# Minibinder mutations at the surface of a Pasteurella bettyae protein

The target is a Protein NO VEIN C-terminal domain-containing protein from Pasteurella bettyae, or possibly one domain of it.

Target sequence: MILQNEFNVKNLIQSSLISPITQSRFKSMQETGMEAELFFMKTYQKIDIFSTGHLEDARLYGDGYDFQITTSDNTYVVEVKGIRQKQGKIRLTEKEYLKAEAYKNDYILAVILNLCDIPKVKIIENPIKNLSFKEKIIKSKLTKEYHLETDILIWLAKSADKFSKF

Starting 84-residue minibinder: DALARSEAPLSSDEYSRLKRVVKQLFSGDERERAIQFLFRMRPPEREGFDPAAEFAELREALRGQPERLERFRAAVNAVLEERQ

The predicted pose of the binder on its target:
């Protein structure tokens, strides 16, 4: 099942933190990831399934996700991916992929789009089932990654039974 | 019992079944603590993870609920022992 949540950033626009996120077009991939994670940490309770949730920062656990969010119903693990423009491609490390495969509907991929402007959050539950990743061997690192070969915007525009639209 | 022997991890089906028990037994912050316990029993376990010790910590946190905690402990053991 795909859980997609659009939320109005109107409540967040009153904060100057949104404006600084939109200022730079030359930020590194590491900086983009950190900005997306900070944005998610500030805004996650605007997402319906997390509205009563309590976030634990798990980025240093090495377990294949960024955050744990415990609600009265479940503990979700969340991986955050940031895209500076309104569309782009995403990828998972091997640890992230394996954790997503094991945790299924309890694994949430949160894609934060449009970081250079007004960010929009898209929530994908069980991304292994609901997206089509392909394994890639990264020879320079002797590691595996899992790439969504199609732009995430194309996937988000597909059937309403898999994604919520704006 | 299986929990005292620190048997783990929970499968996804076992986790879902025990969440339903937690929702029947606890509410509010107590429910969240019990769900956190169940989550920590999921694979992969961290090095040094000890289900019996983790349950003792939960028991201390929820010591105002001794009967419900015993019913929860029994449910966990029942699920783990079905593996026989």
């Amino acid at each position: 099942m795909i859980l997609q949540n659009e939320f109005n950033v109107k409540n967040l626009i009153q904060s100057s933190l949104i404006s600084p996120i939109t200022q730079s077009r030359f930020k590194s991939m590491q900086e983009t990831g950190m900005e997306a994670e900070l944005f998610f940490m500030k805004t996650y309770q605007k997402i319906d399934i997390f509205s009563t949730g309590h976030l634990e920062d798990a980025r240093l656990y090495g377990d294949g996700y960024d955050f744990q969010i415990t609600t009265s119903d479940n503990t979700y693990v969340v991986e955050v991916k940031g895209i500076r423009q309104k569309q782009g491609k995403i990828r998972l490390t091997e640890k992230e992929y394996l954790k997503a495969e094991a945790y299924k509907n309890d694994y949430i991929l949160a894609v934060i789009l449009n970081l250079c402007d007004i960010p929009k959050v898209k929530i994908i539950e069980n991304p292994i089932k609901n997206l089509s990743f392909k394994e890639k061997i990264i020879k320079s690192k002797l590691t595996k990654e899992y790439h969504l070969e199609t732009d995430i915007l194309i996937w988000l525009a597909k059937s309403a039974d898999k994604f919520s639209k704006f | 019992d299986a929990l005292a022997r620190s048997e783990a991890p929970l499968s996804s089906d076992e986790y879902s079944r025990l969440k339903r028990v937690v929702k029947q037994l606890f509410s509010g912050d107590e429910r969240e603590r019990a769900i956190q316990f169940l989550f920590r029993m999921r694979p992969p376990e961290r090095e040094g993870f000890d289900p019996a010790a983790e349950f003792a910590e939960l028991r201390e946190a929820l010591r105002g609920q001794p009967e419900r905690l015993e019913r929860f402990r029994a449910a966990v053991n029942a699920v783990l022992e079905e593996r026989q």

The target site includes the strand residues Gln68, Thr70, Thr75 and Val77 and a polar loop from Thr71 to Asn74. Nearby lie Tyr103, in a helix, and the loop residues Tyr61, Asp63, Tyr65 and Asp106. The binder faces them with two helices and a loop.

All structures and outcomes here are computed, not measured by experiment. Each mutant is made from and compared with the current lead, initially the starting design.

## The helices and the polar target loop

Tyr15→Arg in helix 1, with Glu32→Ile and Ile35→Phe in helix 2, sends computed binding sharply down. In the current lead, Tyr15 hydrogen-bonds to target Asn74 and the Thr75 backbone, Glu32 to target His54, and Ile35 rests against the polar loop. The mutant cannot be placed reliably, so its contacts are unknown.

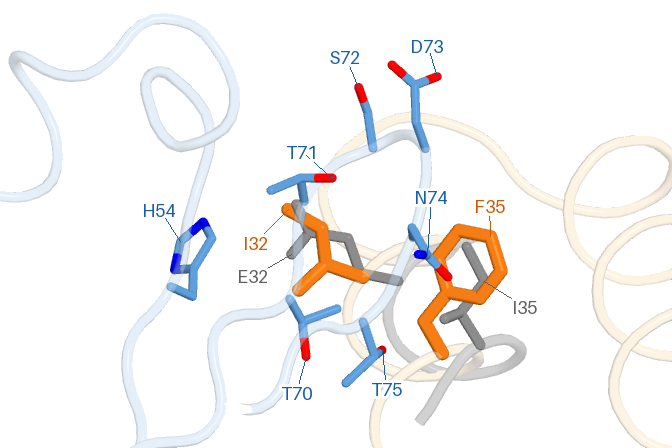
Ile35→Phe and Glu32→Ile near target His54 and Thr70 to Thr75, with old side chains gray, new ones orange and target residues blue. Throughout, dashed lines are the polar contacts of just the one model drawn; the text follows the consensus of the predictions, so the two can differ.

Ile35→Tyr and Arg42→Leu, both in helix 2, are predicted to weaken binding greatly. Arg42 lies against target Tyr103 and forms a salt bridge with Asp106, which leucine cannot do. Tyrosine may also crowd the polar loop, but no dependable pose supports either explanation.

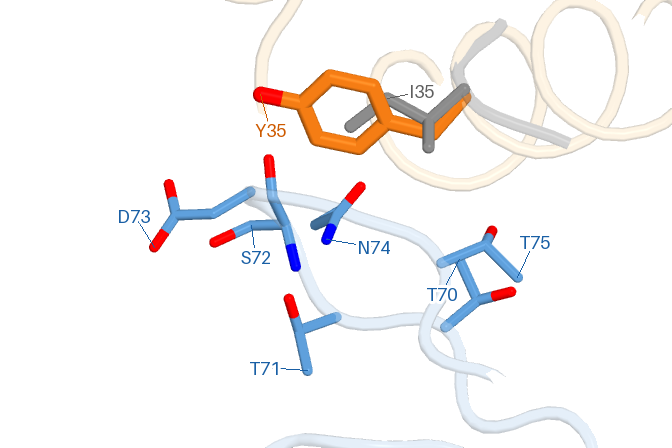
Ile35→Tyr laid onto the current lead's pose, beside target Thr70 to Thr75.

With Tyr15→His and Phe39→Gln, the modelled interface deteriorates severely. Phe39, in helix 2, covers target Gln68, Thr75, Val77 and Tyr103, a patch that plausibly suits a nonpolar ring better than an amide. The mutant's placement is uncertain, and the two effects cannot be separated.

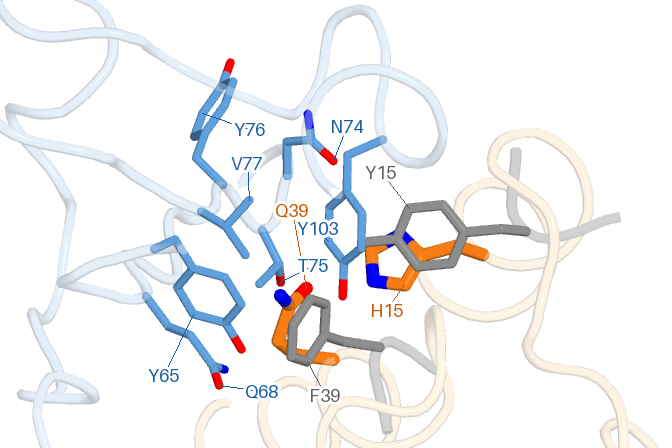
Phe39→Gln and Tyr15→His with target Gln68, Asn74, Thr75, Val77 and Tyr103.

The helix 2 mutant carrying Arg31→His and Glu32→Leu is predicted to bind far worse. Arg31 originally touches target Ser72, and leucine cannot reproduce the hydrogen bond from Glu32 to target His54. No trustworthy pose emerges, and the starting design remains the current lead.

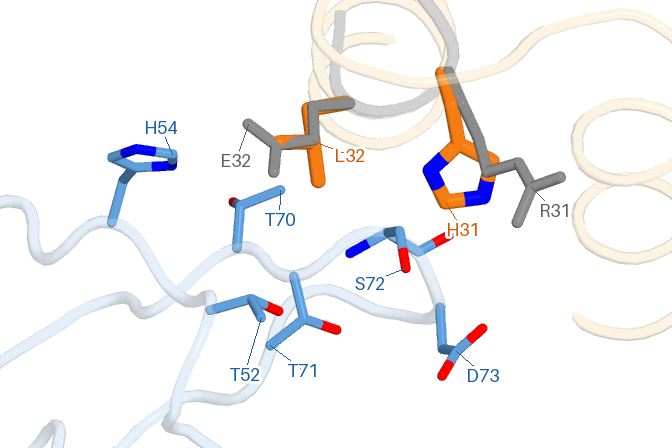
Glu32→Leu and Arg31→His laid onto the current lead's pose, near target His54, Thr71 and Ser72.

## The binder loops and neighbouring charges

Gly28→Glu and Pro43→Gln, in the loops flanking helix 2, are predicted to strengthen binding. Where glycine has no lasting contact, Glu28 touches and hydrogen-bonds to target Ser72. Gln43 trades proline's backbone hydrogen bond to target Tyr103 for a bond to Tyr65. Binder Tyr15 and Lys19 also reach target Asp106, while Glu32 leaves target Thr71. Either mutation could supply the gain, and both carry forward.

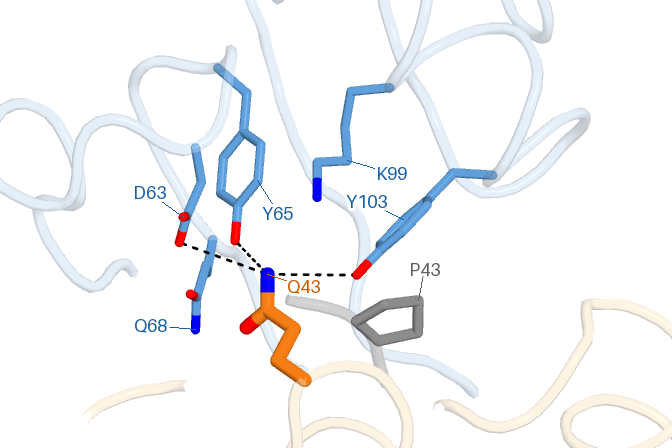
Pro43→Gln near target Tyr65 and Tyr103, with the old binder laid onto the new pose.

Computed binding goes down with Lys19→Asn, Lys23→Glu and Arg31→Gln. The helix 1 lysines, 19 and 23, form salt bridges with target Asp106 and Asp73 respectively, and Arg31 also pairs with Asp73. The mutant sits differently, with Asn19 against target Tyr61 and the other two disengaged. Losing positive charge opposite the aspartates is a likely cause.

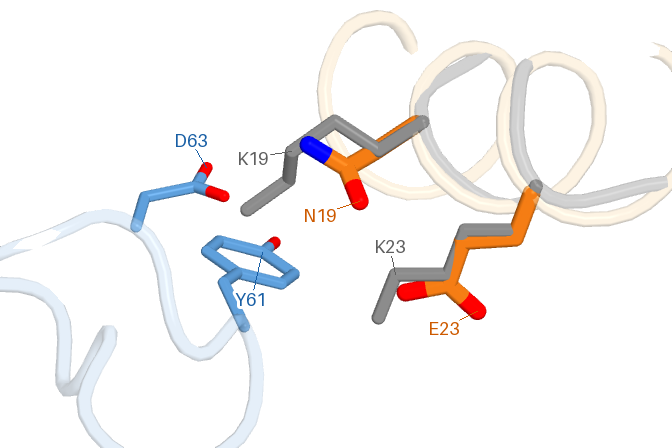
Lys19→Asn and Lys23→Glu with target Tyr61 and Asp63, the old binder overlaid on the new pose.

Arg42→Ala with Gln43→Asn makes the modelled interaction much weaker. Alanine gives up arginine's contacts with target Tyr103, Asp106 and the Ala102 backbone. The shorter Asn43 bonds to target Tyr103 instead of Tyr65, and binder Tyr15 loses its hydrogen bonds, suggesting that the disturbance extends to helix 1.

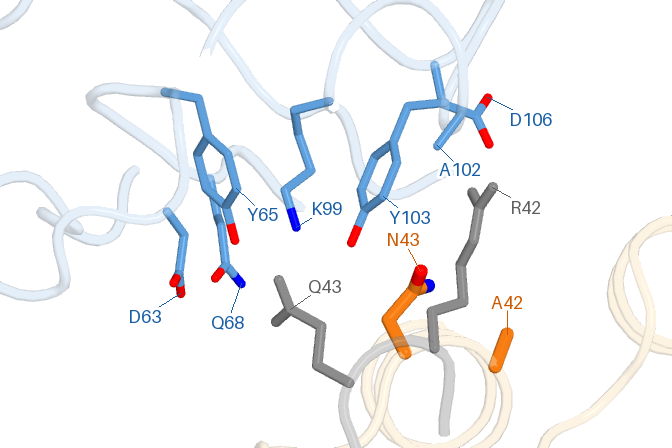
Gln43→Asn and Arg42→Ala near target Tyr65, Ala102, Tyr103 and Asp106.

Together, Glu28→Tyr, Glu32→Ser and Ile35→Tyr bring computed binding far down. Tyr28 still touches target Ser72 but lacks the hydrogen bond, and Ser32 no longer bonds to target His54. Binder Arg31 also slips off Ser72. Tyr35 lies along the polar loop and gains a bond to the target Asp73 backbone, which apparently does not compensate.

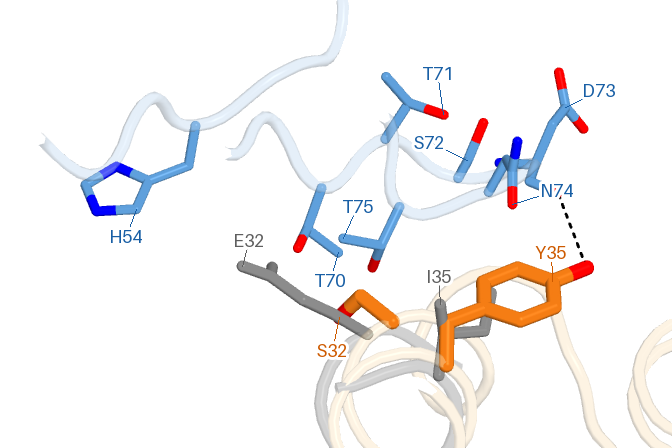
Ile35→Tyr and Glu32→Ser beside target His54 and Thr70 to Thr75.

## Helix 2 and the surface around target Tyr103

The mutant with Glu28→Thr, Arg31→Gln and Phe39→Thr is predicted to bind much worse. It replaces side chains that engage target Ser72 and Asp73, along with the ring spanning Val77 and Tyr103. Threonine is probably too small for that patch, though there is no reliable pose to check.

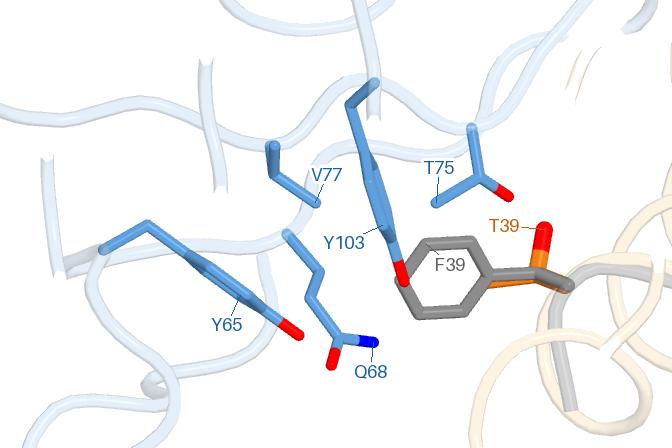
Phe39→Thr laid onto the current lead's pose, among target Gln68, Thr75, Val77 and Tyr103.

The modelled interface deteriorates greatly under Glu32→Leu and Arg42→Lys. Leu32 stays against target Thr70 without bonding to His54. Lys42 only grazes target Asp106, which also loses its contacts with binder Tyr15 and Lys19. Keeping the charge does not preserve arginine's contacts here.

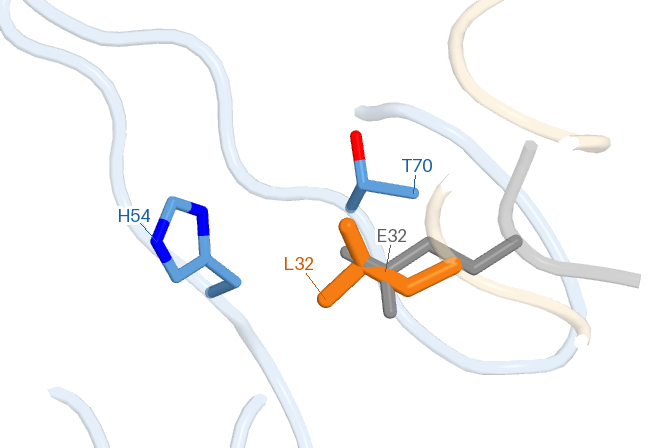
Glu32→Leu beside target His54 and Thr70.

With Glu32→Ser, Arg42→Ile and Gln43→Tyr, the modelled interaction gets stronger. Tyr43 gives up the bond to target Tyr65 but lies against Tyr103 and Asp106, hydrogen-bonding to Asp106 and the Tyr103 backbone. Binder Gln36 gains a bond to target Glu56. Ser32 merely brushes the target and Ile42 has no persistent partner, so the tyrosine may offset those losses. All three mutations enter the current lead.

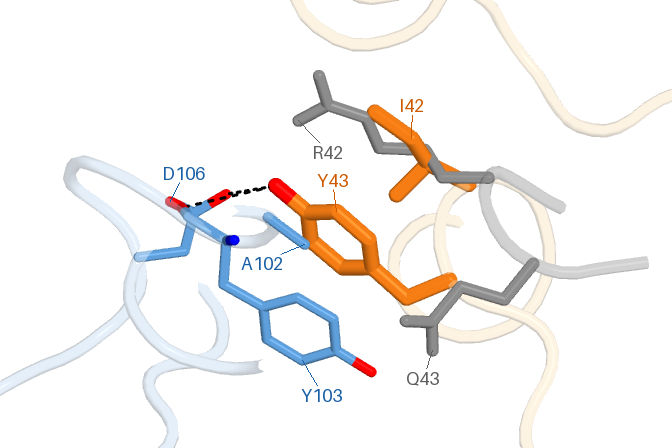
Gln43→Tyr and Arg42→Ile near target Ala102, Tyr103 and Asp106, with the old binder laid onto the new pose.

Phe39→Thr, Tyr43→Ile and Glu45→Phe are predicted to weaken binding drastically. Replacing the loop residue Glu45 removes a negative charge near target Asp63, but both rings that contact target Tyr103 disappear too. Their loss probably outweighs any relief from repulsion, although the mutant cannot be positioned with confidence.

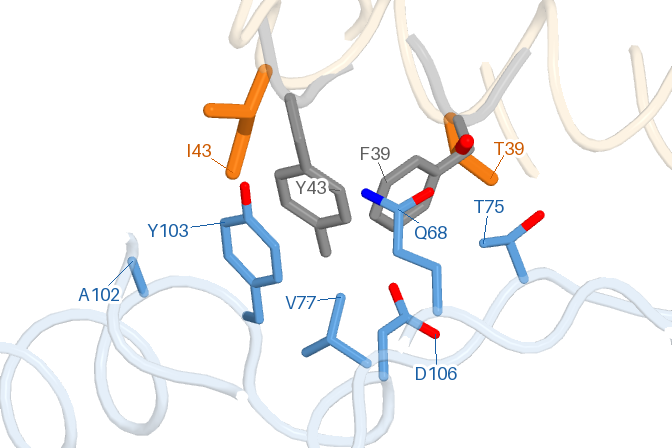
Phe39→Thr and Tyr43→Ile laid onto the current lead's pose, near target Val77, Tyr103 and Asp106.

Computed binding goes down steeply with Tyr15→Glu, Ile35→Asp and Glu45→Arg. Position 15 loses its bond to target Asn74, and Arg45 finds no stable partner. In a changed pose, Asp35 pairs with target Lys99, whereas isoleucine sits against Thr70, Asp73 and Asn74. A carboxylate may be poorly tolerated beside target Asp73.

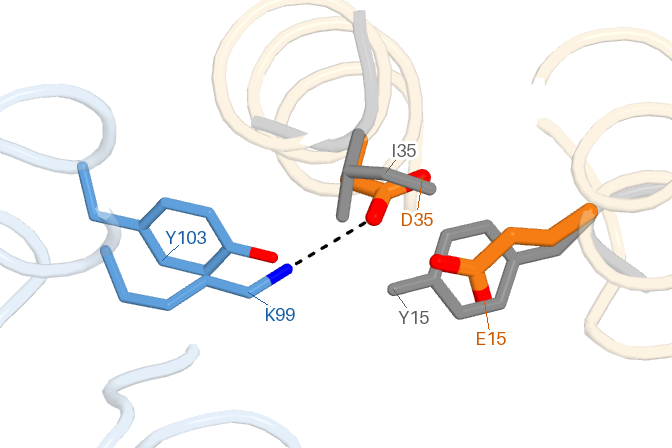
Ile35→Asp and Tyr15→Glu with target Lys99 and Tyr103, the old binder overlaid on the new pose.

Ile42→Arg alone improves the modelled interface and carries forward. Neither side chain holds a steady target contact here, although binder Arg46 now rests on target Tyr61. The contacts at position 42 do not explain the gain.

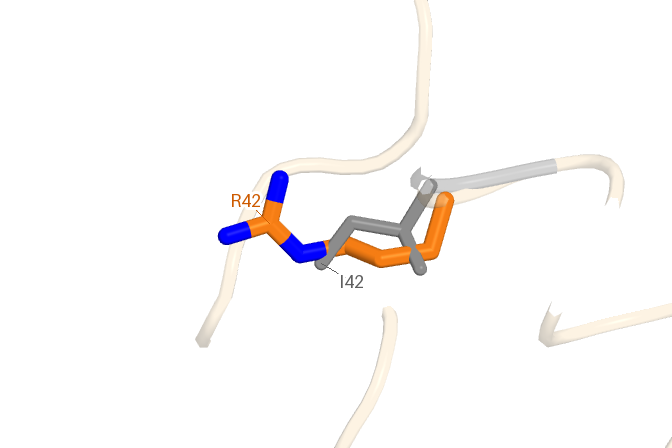
Ile42→Arg, with no target residue close enough to draw.

Tyr43→Gln alone is predicted to weaken binding. Glutamine hydrogen-bonds to target Tyr65 and Tyr103, replacing tyrosine's packing and its bond to Asp106. Other contacts shift: binder Lys19 gains a salt bridge to Asp106, while Lys23 loses its bridge to target Asp73. This comparison isolates a preference for tyrosine, plausibly because it combines a broad ring with a hydroxyl.

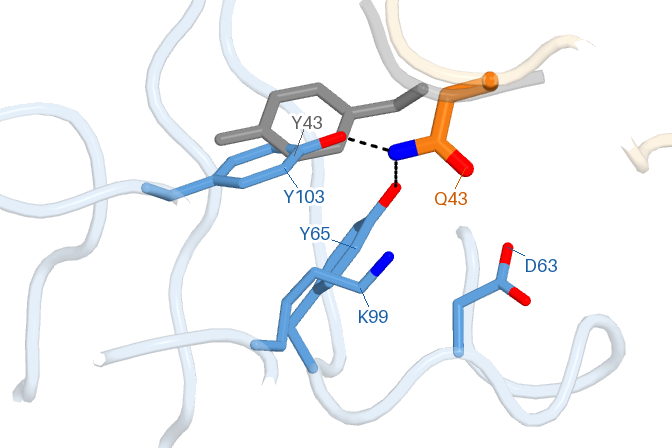
Tyr43→Gln near target Tyr65 and Tyr103, with the old binder laid onto the new pose.

Lys23→Leu, Phe39→Glu and Arg40→Gln leave the modelled interaction far weaker. Arg40, in helix 2, only skims target Glu56. The likelier costs are losing the salt bridge to target Asp73 and placing a charge on the patch that Phe39 covers, but the mutant's pose is unresolved.

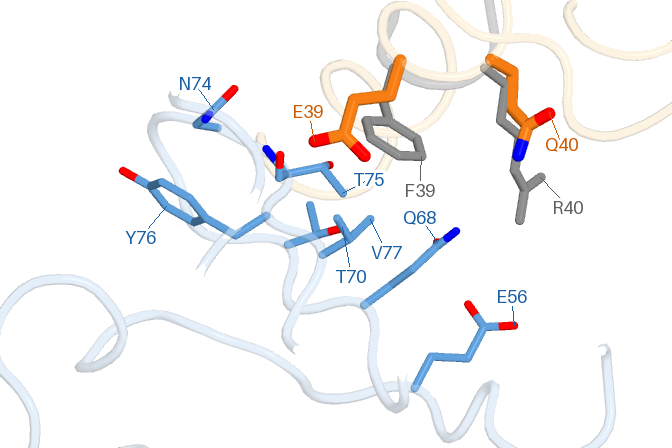
Phe39→Glu and Arg40→Gln laid onto the current lead's pose, near target Glu56, Gln68, Thr75 and Val77.

## The whole interface

The best design carries Gly28→Glu, Glu32→Ser and Pro43→Tyr, with Arg42 restored. Its interface is modelled with confidence, and it is predicted to bind far better than the start.

Final sequence: DALARSEAPLSSDEYSRLKRVVKQLFSEDERSRAIQFLFRMRYPEREGFDPAAEFAELREALRGQPERLERFRAAVNAVLEERQ

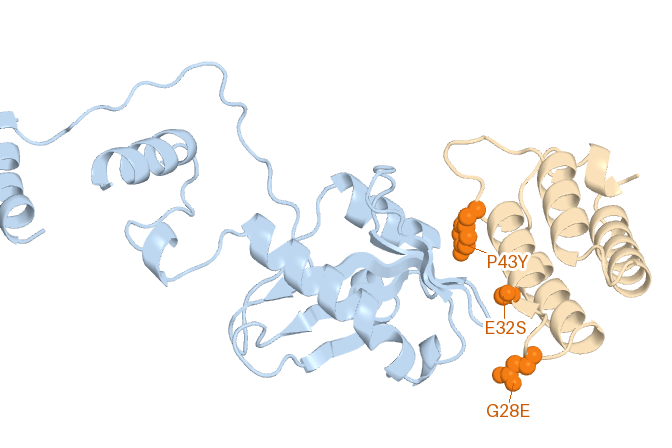
The final complex, with the target pale blue, the binder pale orange and side chains that differ from the start as orange spheres.

The predictions favor two aromatic binder residues around target Tyr103: Phe39 over the strand surface and Tyr43 reaching Asp106. They also favor arginine over isoleucine at binder position 42. Only the preferences at 42 and 43 rest on single mutations.

At the target's polar loop, the favored binder offers Ile35 for packing, Tyr15 and Lys19 for hydrogen bonds to Asn74, Lys23 opposite Asp73, and Glu28 and Arg31 against Ser72. Binder position 32 can be a small serine, at least alongside Tyr43. The predictions argue against combinations that strip positive charge facing the target's aspartates, put an aromatic or acidic residue at 35, or replace Phe39 with a polar or charged side chain.